Q: What is the target, and where does the binder sit?

A: It is a bacterial HEPN domain-containing protein. A 64-residue, three-helix minibinder lies across a site made mostly of helices and loops. The structures are predicted and every binding outcome is inferred from them, so nothing here is measured.

Q: The target sequence is: MAPIPFTDKEMEKAWLRNISAYHKTPPLLTNAHRLLLFYAVECGLKAVFMKQKKRKRTDLCPEIAECQHNINKLLDCLEAEGPLRLPEIRMEDIPDKRNNKNKQEKRKLDSGQINQMWRYGGNVISTITRKNEIQASDEDIENKLLKIAKWIAGEINKL

The starting binder is: GLSPREEYERRAEAMLTDEEKRQLQAGLDWLDENHVTASEEAFQATMASLIRLGEIARERLAAQ

A model of the two together, with the target as the first chain:
Amino acid sequence: MAPIPFTDKEMEKAWLRNISAYHKTPPLLTNAHRLLLFYAVECGLKAVFMKQKKRKRTDLCPEIAECQHNINKLLDCLEAEGPLRLPEIRMEDIPDKRNNKNKQEKRKLDSGQINQMWRYGGNVISTITRKNEIQASDEDIENKLLKIAKWIAGEINKL
Amino acid sequence: GLSPREEYERRAEAMLTDEEKRQLQAGLDWLDENHVTASEEAFQATMASLIRLGEIARERLAAQ
């Protein structure tokens, strides 16, 4: 299936709907409420880009098409300040795919894989910053996404 | 480690039946595909379904 183009107004409406749902919905079980925040941030960053560049359709925005779901790449496209970037994260190790029962596979995720993790019930166990691994939780990543959401709201108000 | 909220969420999810877990996953999959394009009615119906599954799980956890 070919990707569906969306307008700048549709992207902004998606931002508003998902962020509103995040704030108004009671905590959902399996990171579902965090998924609402993720989608709100993704849509919001795309909306800010489209408004800044005066692009009316997503198929006229190859820059954000290359980013897909990667929050840090979207922030890079917007030249957002460095502290807004999400760290790499880790999920729990799993057995190696070659059936070596003594080997574990480490799972490092970037900012474009967080939605997949939360959609399938995965959890953050640590973050990695400059090769330092620090124990962390889904709530820590959620709080970082909230800072990005606040930035998005401010940028949209300037535009 | 998991935060207290995350521990609670895992315990509550364990109270769902296999069918209810499948319903939960279907709702999350739907949300991934439809968070931009869905009608307001369809979006709210999915949110109501997800909320109900959470309420069921929490009620069962509280009853044990």

The first step is D32A/R58K. Is this variant predicted to bind more strongly?

A: In binder helix 2, D32 hydrogen-bonds to target Y39 and forms a salt bridge with target R119. In helix 3, R58 bonds to the backbone of target P27. The variant does appear stronger in the prediction and becomes the incumbent, the design that later mutations build on. Binder A32 rests against target R119 and K58 against target L28, while helix 1 gains hydrogen bonds to target S137 and E139. The old polar contacts seem dispensable, but neither mutation can be credited alone.

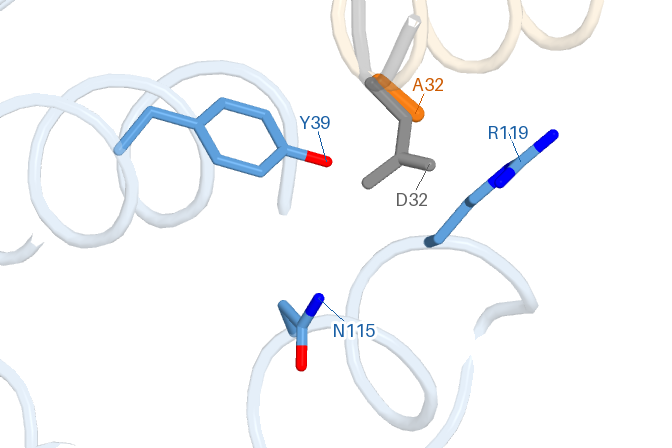
D32A beside target Y39, N115 and R119, with the old side chain gray, the new one orange and target residues blue. The close-ups each come from a single predicted structure, whose polar contacts are dashed; the text follows the consensus of the predictions, so the two can differ.

Q: D29, in helix 2, also forms a salt bridge with target R119. How does D29N look?

A: Unremarkable, with predicted binding unchanged, so the incumbent stays. N29 still lies against target R119 and hydrogen-bonds to it, suggesting that a neutral group of similar size can replace the charge.

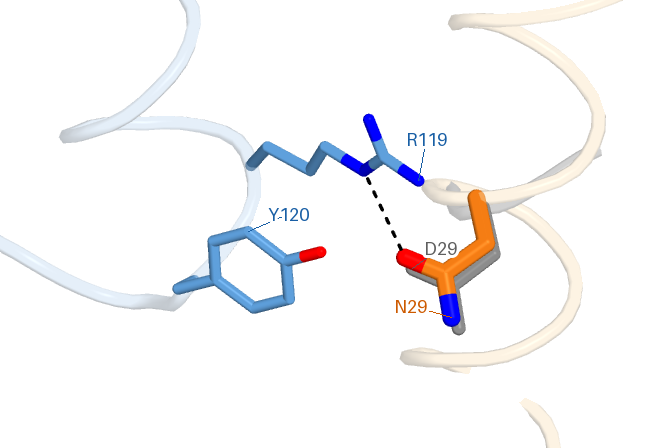
D29N with target R119 and Y120.

Q: If H35I/V36W were made, would binding suffer?

A: Both sit in helix 2. H35 touches target Y39 and bonds through its backbone to target R17 and N18, while V36 nestles against target F6 and A14. Predicted binding would suffer badly. I35 keeps its Y39 contact but loses the bond to N18, and W36 trades target A14 for M11. Tryptophan may be too bulky here, though either mutation could be responsible.

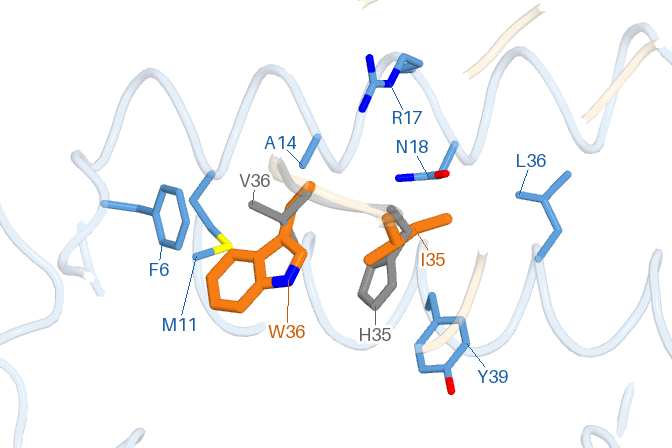
H35I/V36W among target F6, M11, A14, R17, N18 and Y39.

Q: V36G/I51E changes that same valine, plus a helix 3 residue that grazes target T25 and P26. Is binding enhanced?

A: No, it is predicted to diminish. G36 only brushes target F6, A14 and R17, and E51 meets target P26. Glycine gives up nonpolar contact and tends to loosen helices, a plausible cause, although E51 may contribute.

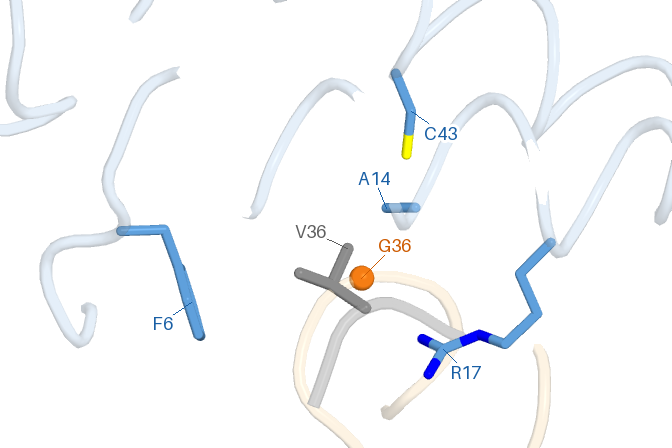
V36G with target F6, A14, R17 and C43.

Q: Would H35T alone, replacing the ring beside target Y39, disrupt binding?

A: Yes, modelled binding weakens. T35 still touches target Y39, and its backbone bonds to target R17 but no longer to N18. Histidine may seat this end of the helix better than a short, branched side chain.

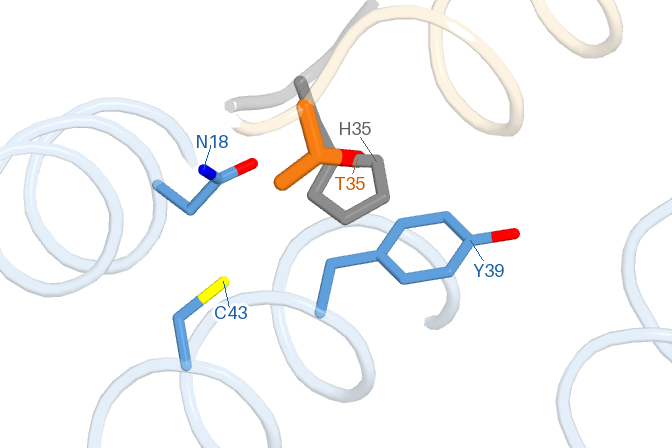
H35T near target N18, Y39 and C43.

Q: Following E6A, how does the binder compare with the incumbent?

A: E6, in helix 1, hydrogen-bonds to target S137 and the backbone of D138 and E139, close to their negative side chains. The variant is predicted to bind better and becomes the incumbent. A6 touches target N123, and binder L2 settles against target E92 and N123. Relief from charge repulsion probably outweighs the lost hydrogen bonds.

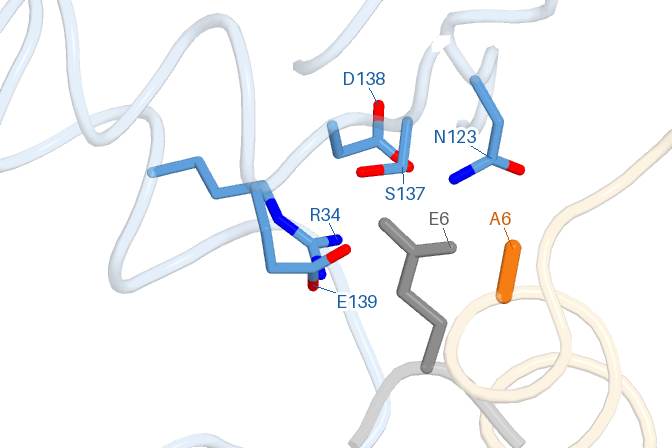
E6A with target R34, N123, S137, D138 and E139.

Q: Binder E13, also in helix 1, has no lasting contact with the target. Is E13Y predicted to bind more strongly?

A: No, it appears comparable and is not kept. The tyrosine finds no steady partner either, which likely explains why.

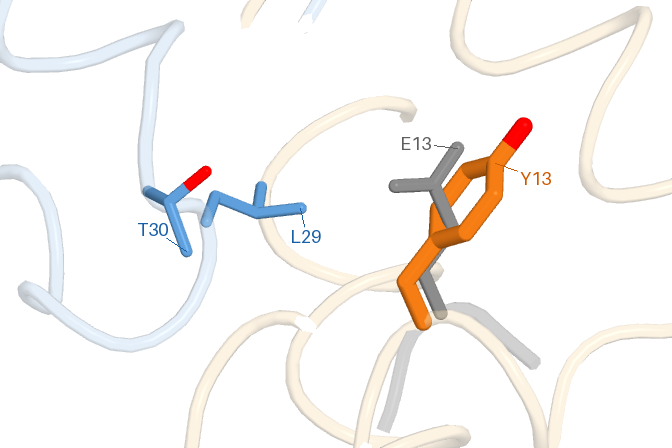
E13Y near target L29 and T30.

Q: How does V36Q/E40D look?

A: V36 lies against target F6 and A14, and E40, in helix 3, pairs with target R17. The outlook is poor, as predicted binding deteriorates. Q36 touches target M11, A14 and C43 but leaves F6, while D40 forms salt bridges with target K13 and R17. A polar amide in a largely nonpolar spot may be the cost, though the mutations are not separated.

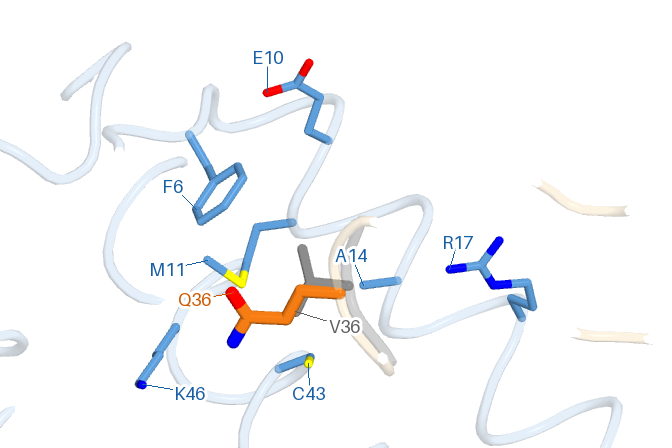
V36Q among target F6, M11, A14, R17 and C43.

Q: V36L/M47E replaces the valine along with a helix 3 methionine that touches target L36. Would binding suffer?

A: Yes, it is expected to. Binder L36 keeps target F6 but exchanges A14 for M11. E47 leaves target L36 for A21 and a salt bridge with K24. Either leucine's shape or the loss of methionine's nonpolar contact could account for it.

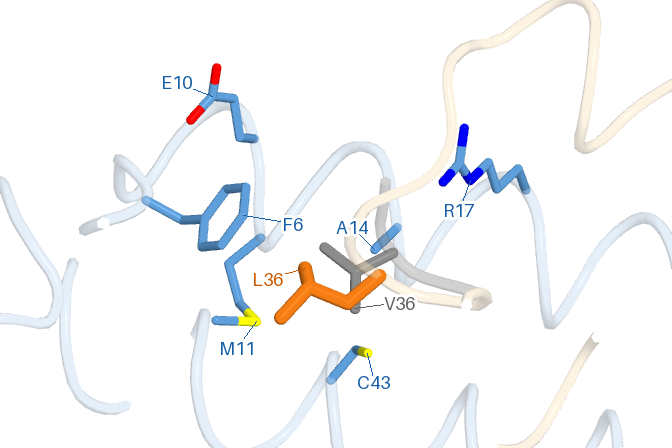
V36L among target F6, M11, A14 and R17.

Q: Is binding enhanced by D29W, at the aspartate paired with target R119?

A: No, computed binding is greatly diminished. W29 lies against target R119 and Y120 without the salt bridge, and binder L2 and A6 lose their contacts. Added surface seems a poor substitute for a compact polar partner.

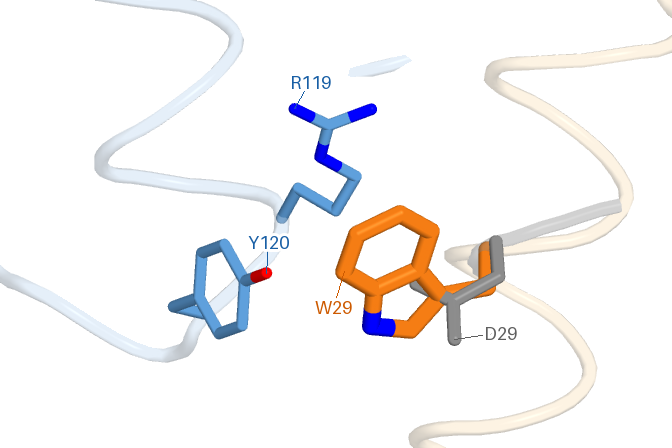
D29W with target R119 and Y120.

Q: L24, in helix 2, rests on target T30. Would L24Y disrupt binding?

A: No, predicted binding looks undisturbed, and the incumbent stays. Y24 touches target L29 and hydrogen-bonds to the backbone of target L29 and A32. Those bonds may only repay the cost of taking polar groups out of water.

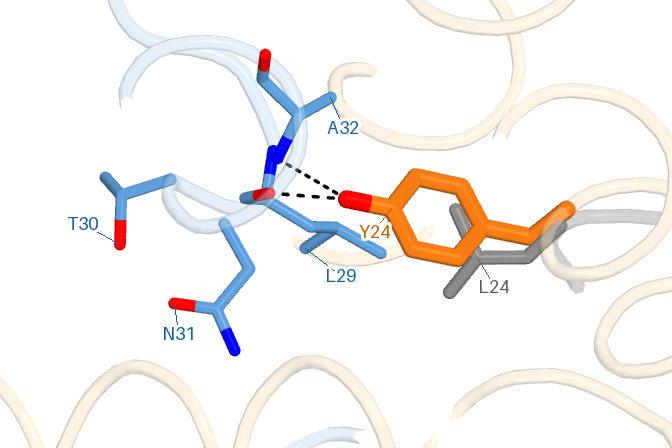
L24Y beside target L29, T30, N31 and A32.

Q: In the incumbent, H35 touches target Y39 and its backbone bonds to target N18. How does H35S compare?

A: It is predicted to bind worse. S35 loses Y39, and its backbone bonds to target R17 instead. Every replacement so far loses the bond to target N18, suggesting that histidine helps position the binder's backbone.

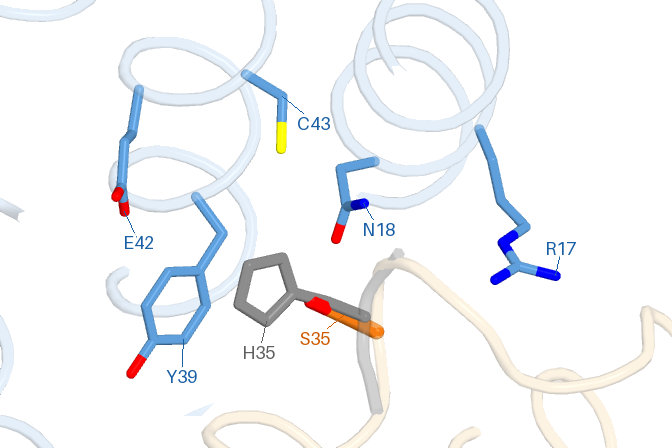
H35S with target R17, N18 and Y39.

Q: Binder A32 contacts target R119, and V36 contacts target F6 and A14. Is A32R/V36Y predicted to bind more strongly?

A: No, it appears weaker. R32 puts a positive charge beside target R119, which loses its salt bridge with binder E33. Y36 hydrogen-bonds to target E42 and K46 but leaves A14. Repulsion, bulk or both may be responsible.

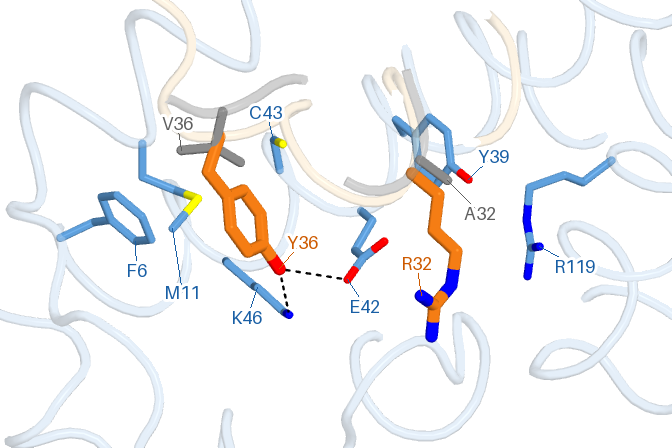
A32R/V36Y with target F6, M11, E42, K46 and R119.

Q: How does E9Y/G54M look?

A: E9, in helix 1, touches target L29 and forms a salt bridge with target R34, while G54, in helix 3, just skims that same L29. It looks very poor, with predicted binding falling sharply. The binder shifts position, leaving Y9 against target P26, P27 and L28, and M54 against P26. The lost salt bridge or the added bulk could drive the shift.

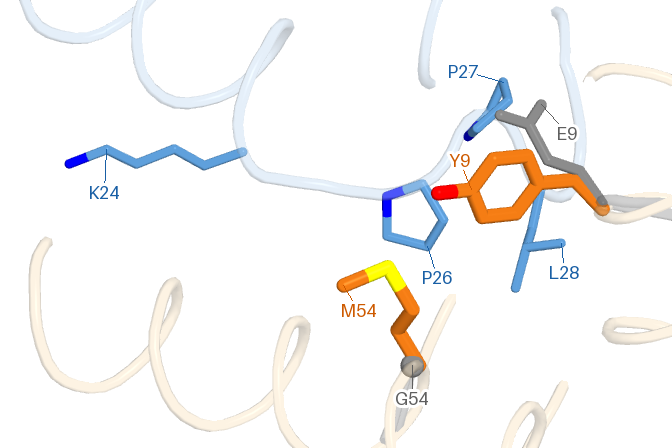
E9Y/G54M near target K24, P26, P27 and L28, with the old binder laid onto the new pose.

Q: D29E lengthens the acid paired with target R119. Would binding suffer?

A: Yes, severely, according to the prediction. E29 holds no stable contact, and binder L31 loses target L36. Since asparagine is tolerated, reach seems to matter more than charge, though the contacts do not fully explain so large a drop.

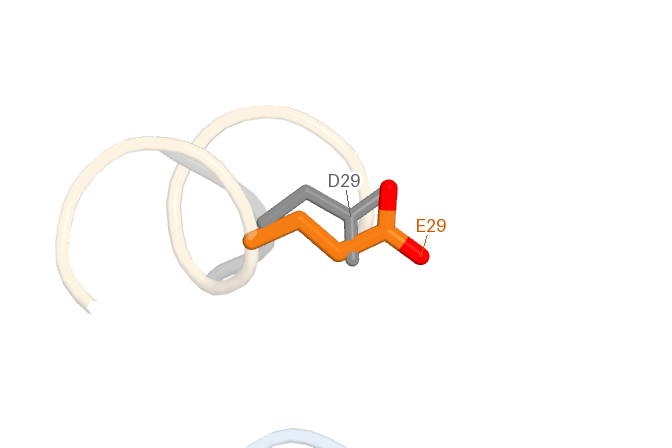
D29E with the old binder laid onto the new pose and no target residue close enough to draw.

Q: Is binding enhanced by R10H/I51M?

A: R10, in helix 1, pairs with target E92 and hydrogen-bonds to target N123, while I51 touches target T25 and L28. Modelled binding is essentially unaltered, so the incumbent stays. H10 keeps the N123 bond, and M51 meets target P26 and L28. The salt bridge to E92 may be dispensable, unless M51 compensates.

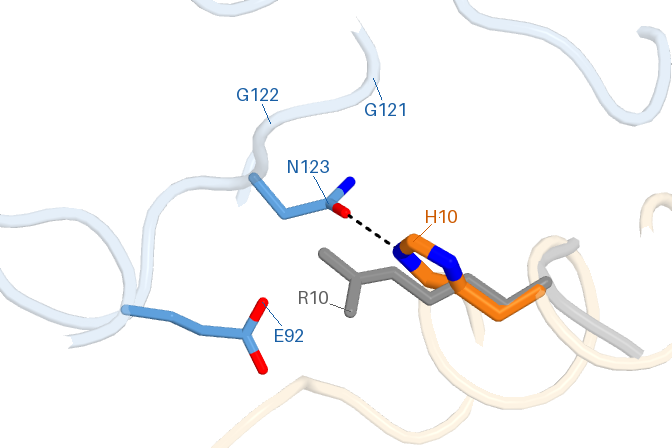
R10H with target E92, G121, G122 and N123.

Q: L2, in the binder's opening loop, contacts target E92 and N123, as R10 does. Would L2K/R10Y disrupt binding?

A: Yes, predicted binding weakens. Neither new residue keeps a steady contact, and binder A6 also loses target N123. Letting go of this patch is the likely cause, with each mutation's share unknown.

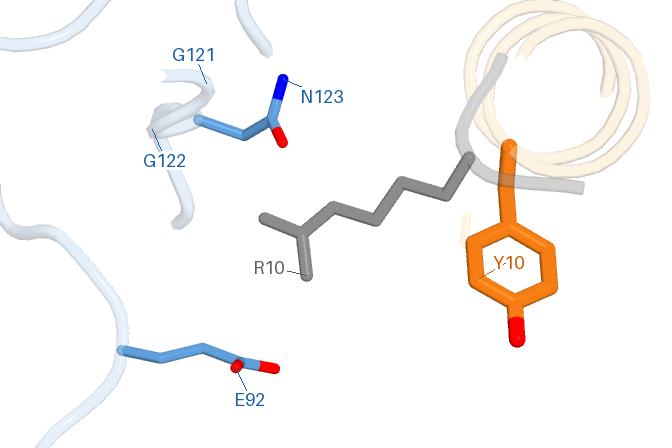
R10Y with target E92, G121, G122 and N123.

Q: Which design comes out best?

A: E6A/D32A/R58K, which is predicted to bind far better than the start and has a confidently modelled interface. Its sequence is: GLSPRAEYERRAEAMLTDEEKRQLQAGLDWLAENHVTASEEAFQATMASLIRLGEIAKERLAAQ

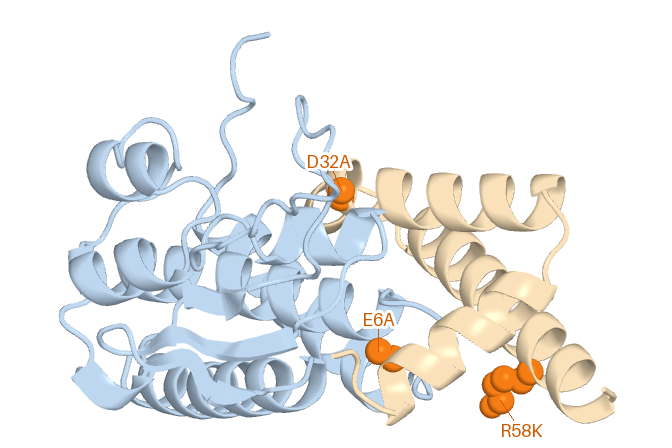
The final complex, with the target pale blue, the binder pale orange and the E6A/D32A/R58K side chains as orange spheres.

Q: What does this target want from a binder?

A: Along binder helix 2, the predictions favor a short polar side chain, aspartate or asparagine, at 29 facing target R119. They favor histidine at 35 beside target N18 and Y39, and a compact nonpolar valine at 36 against target F6 and A14, though every replacement at 36 comes with a second mutation.

In helix 1, they favor alanine over glutamate at 6, near acidic target D138 and E139. Paired mutations give weaker support for alanine at 32, glutamate at 9 facing target R34, methionine at 47 against target L36, and keeping positions 2 and 10 in touch with target N123.

They disfavor longer side chains at 29, small polar ones at 35, and probably bulk at 36 or positive charge beside target R119. Extra hydrogen bonds alone do not assure better predicted binding.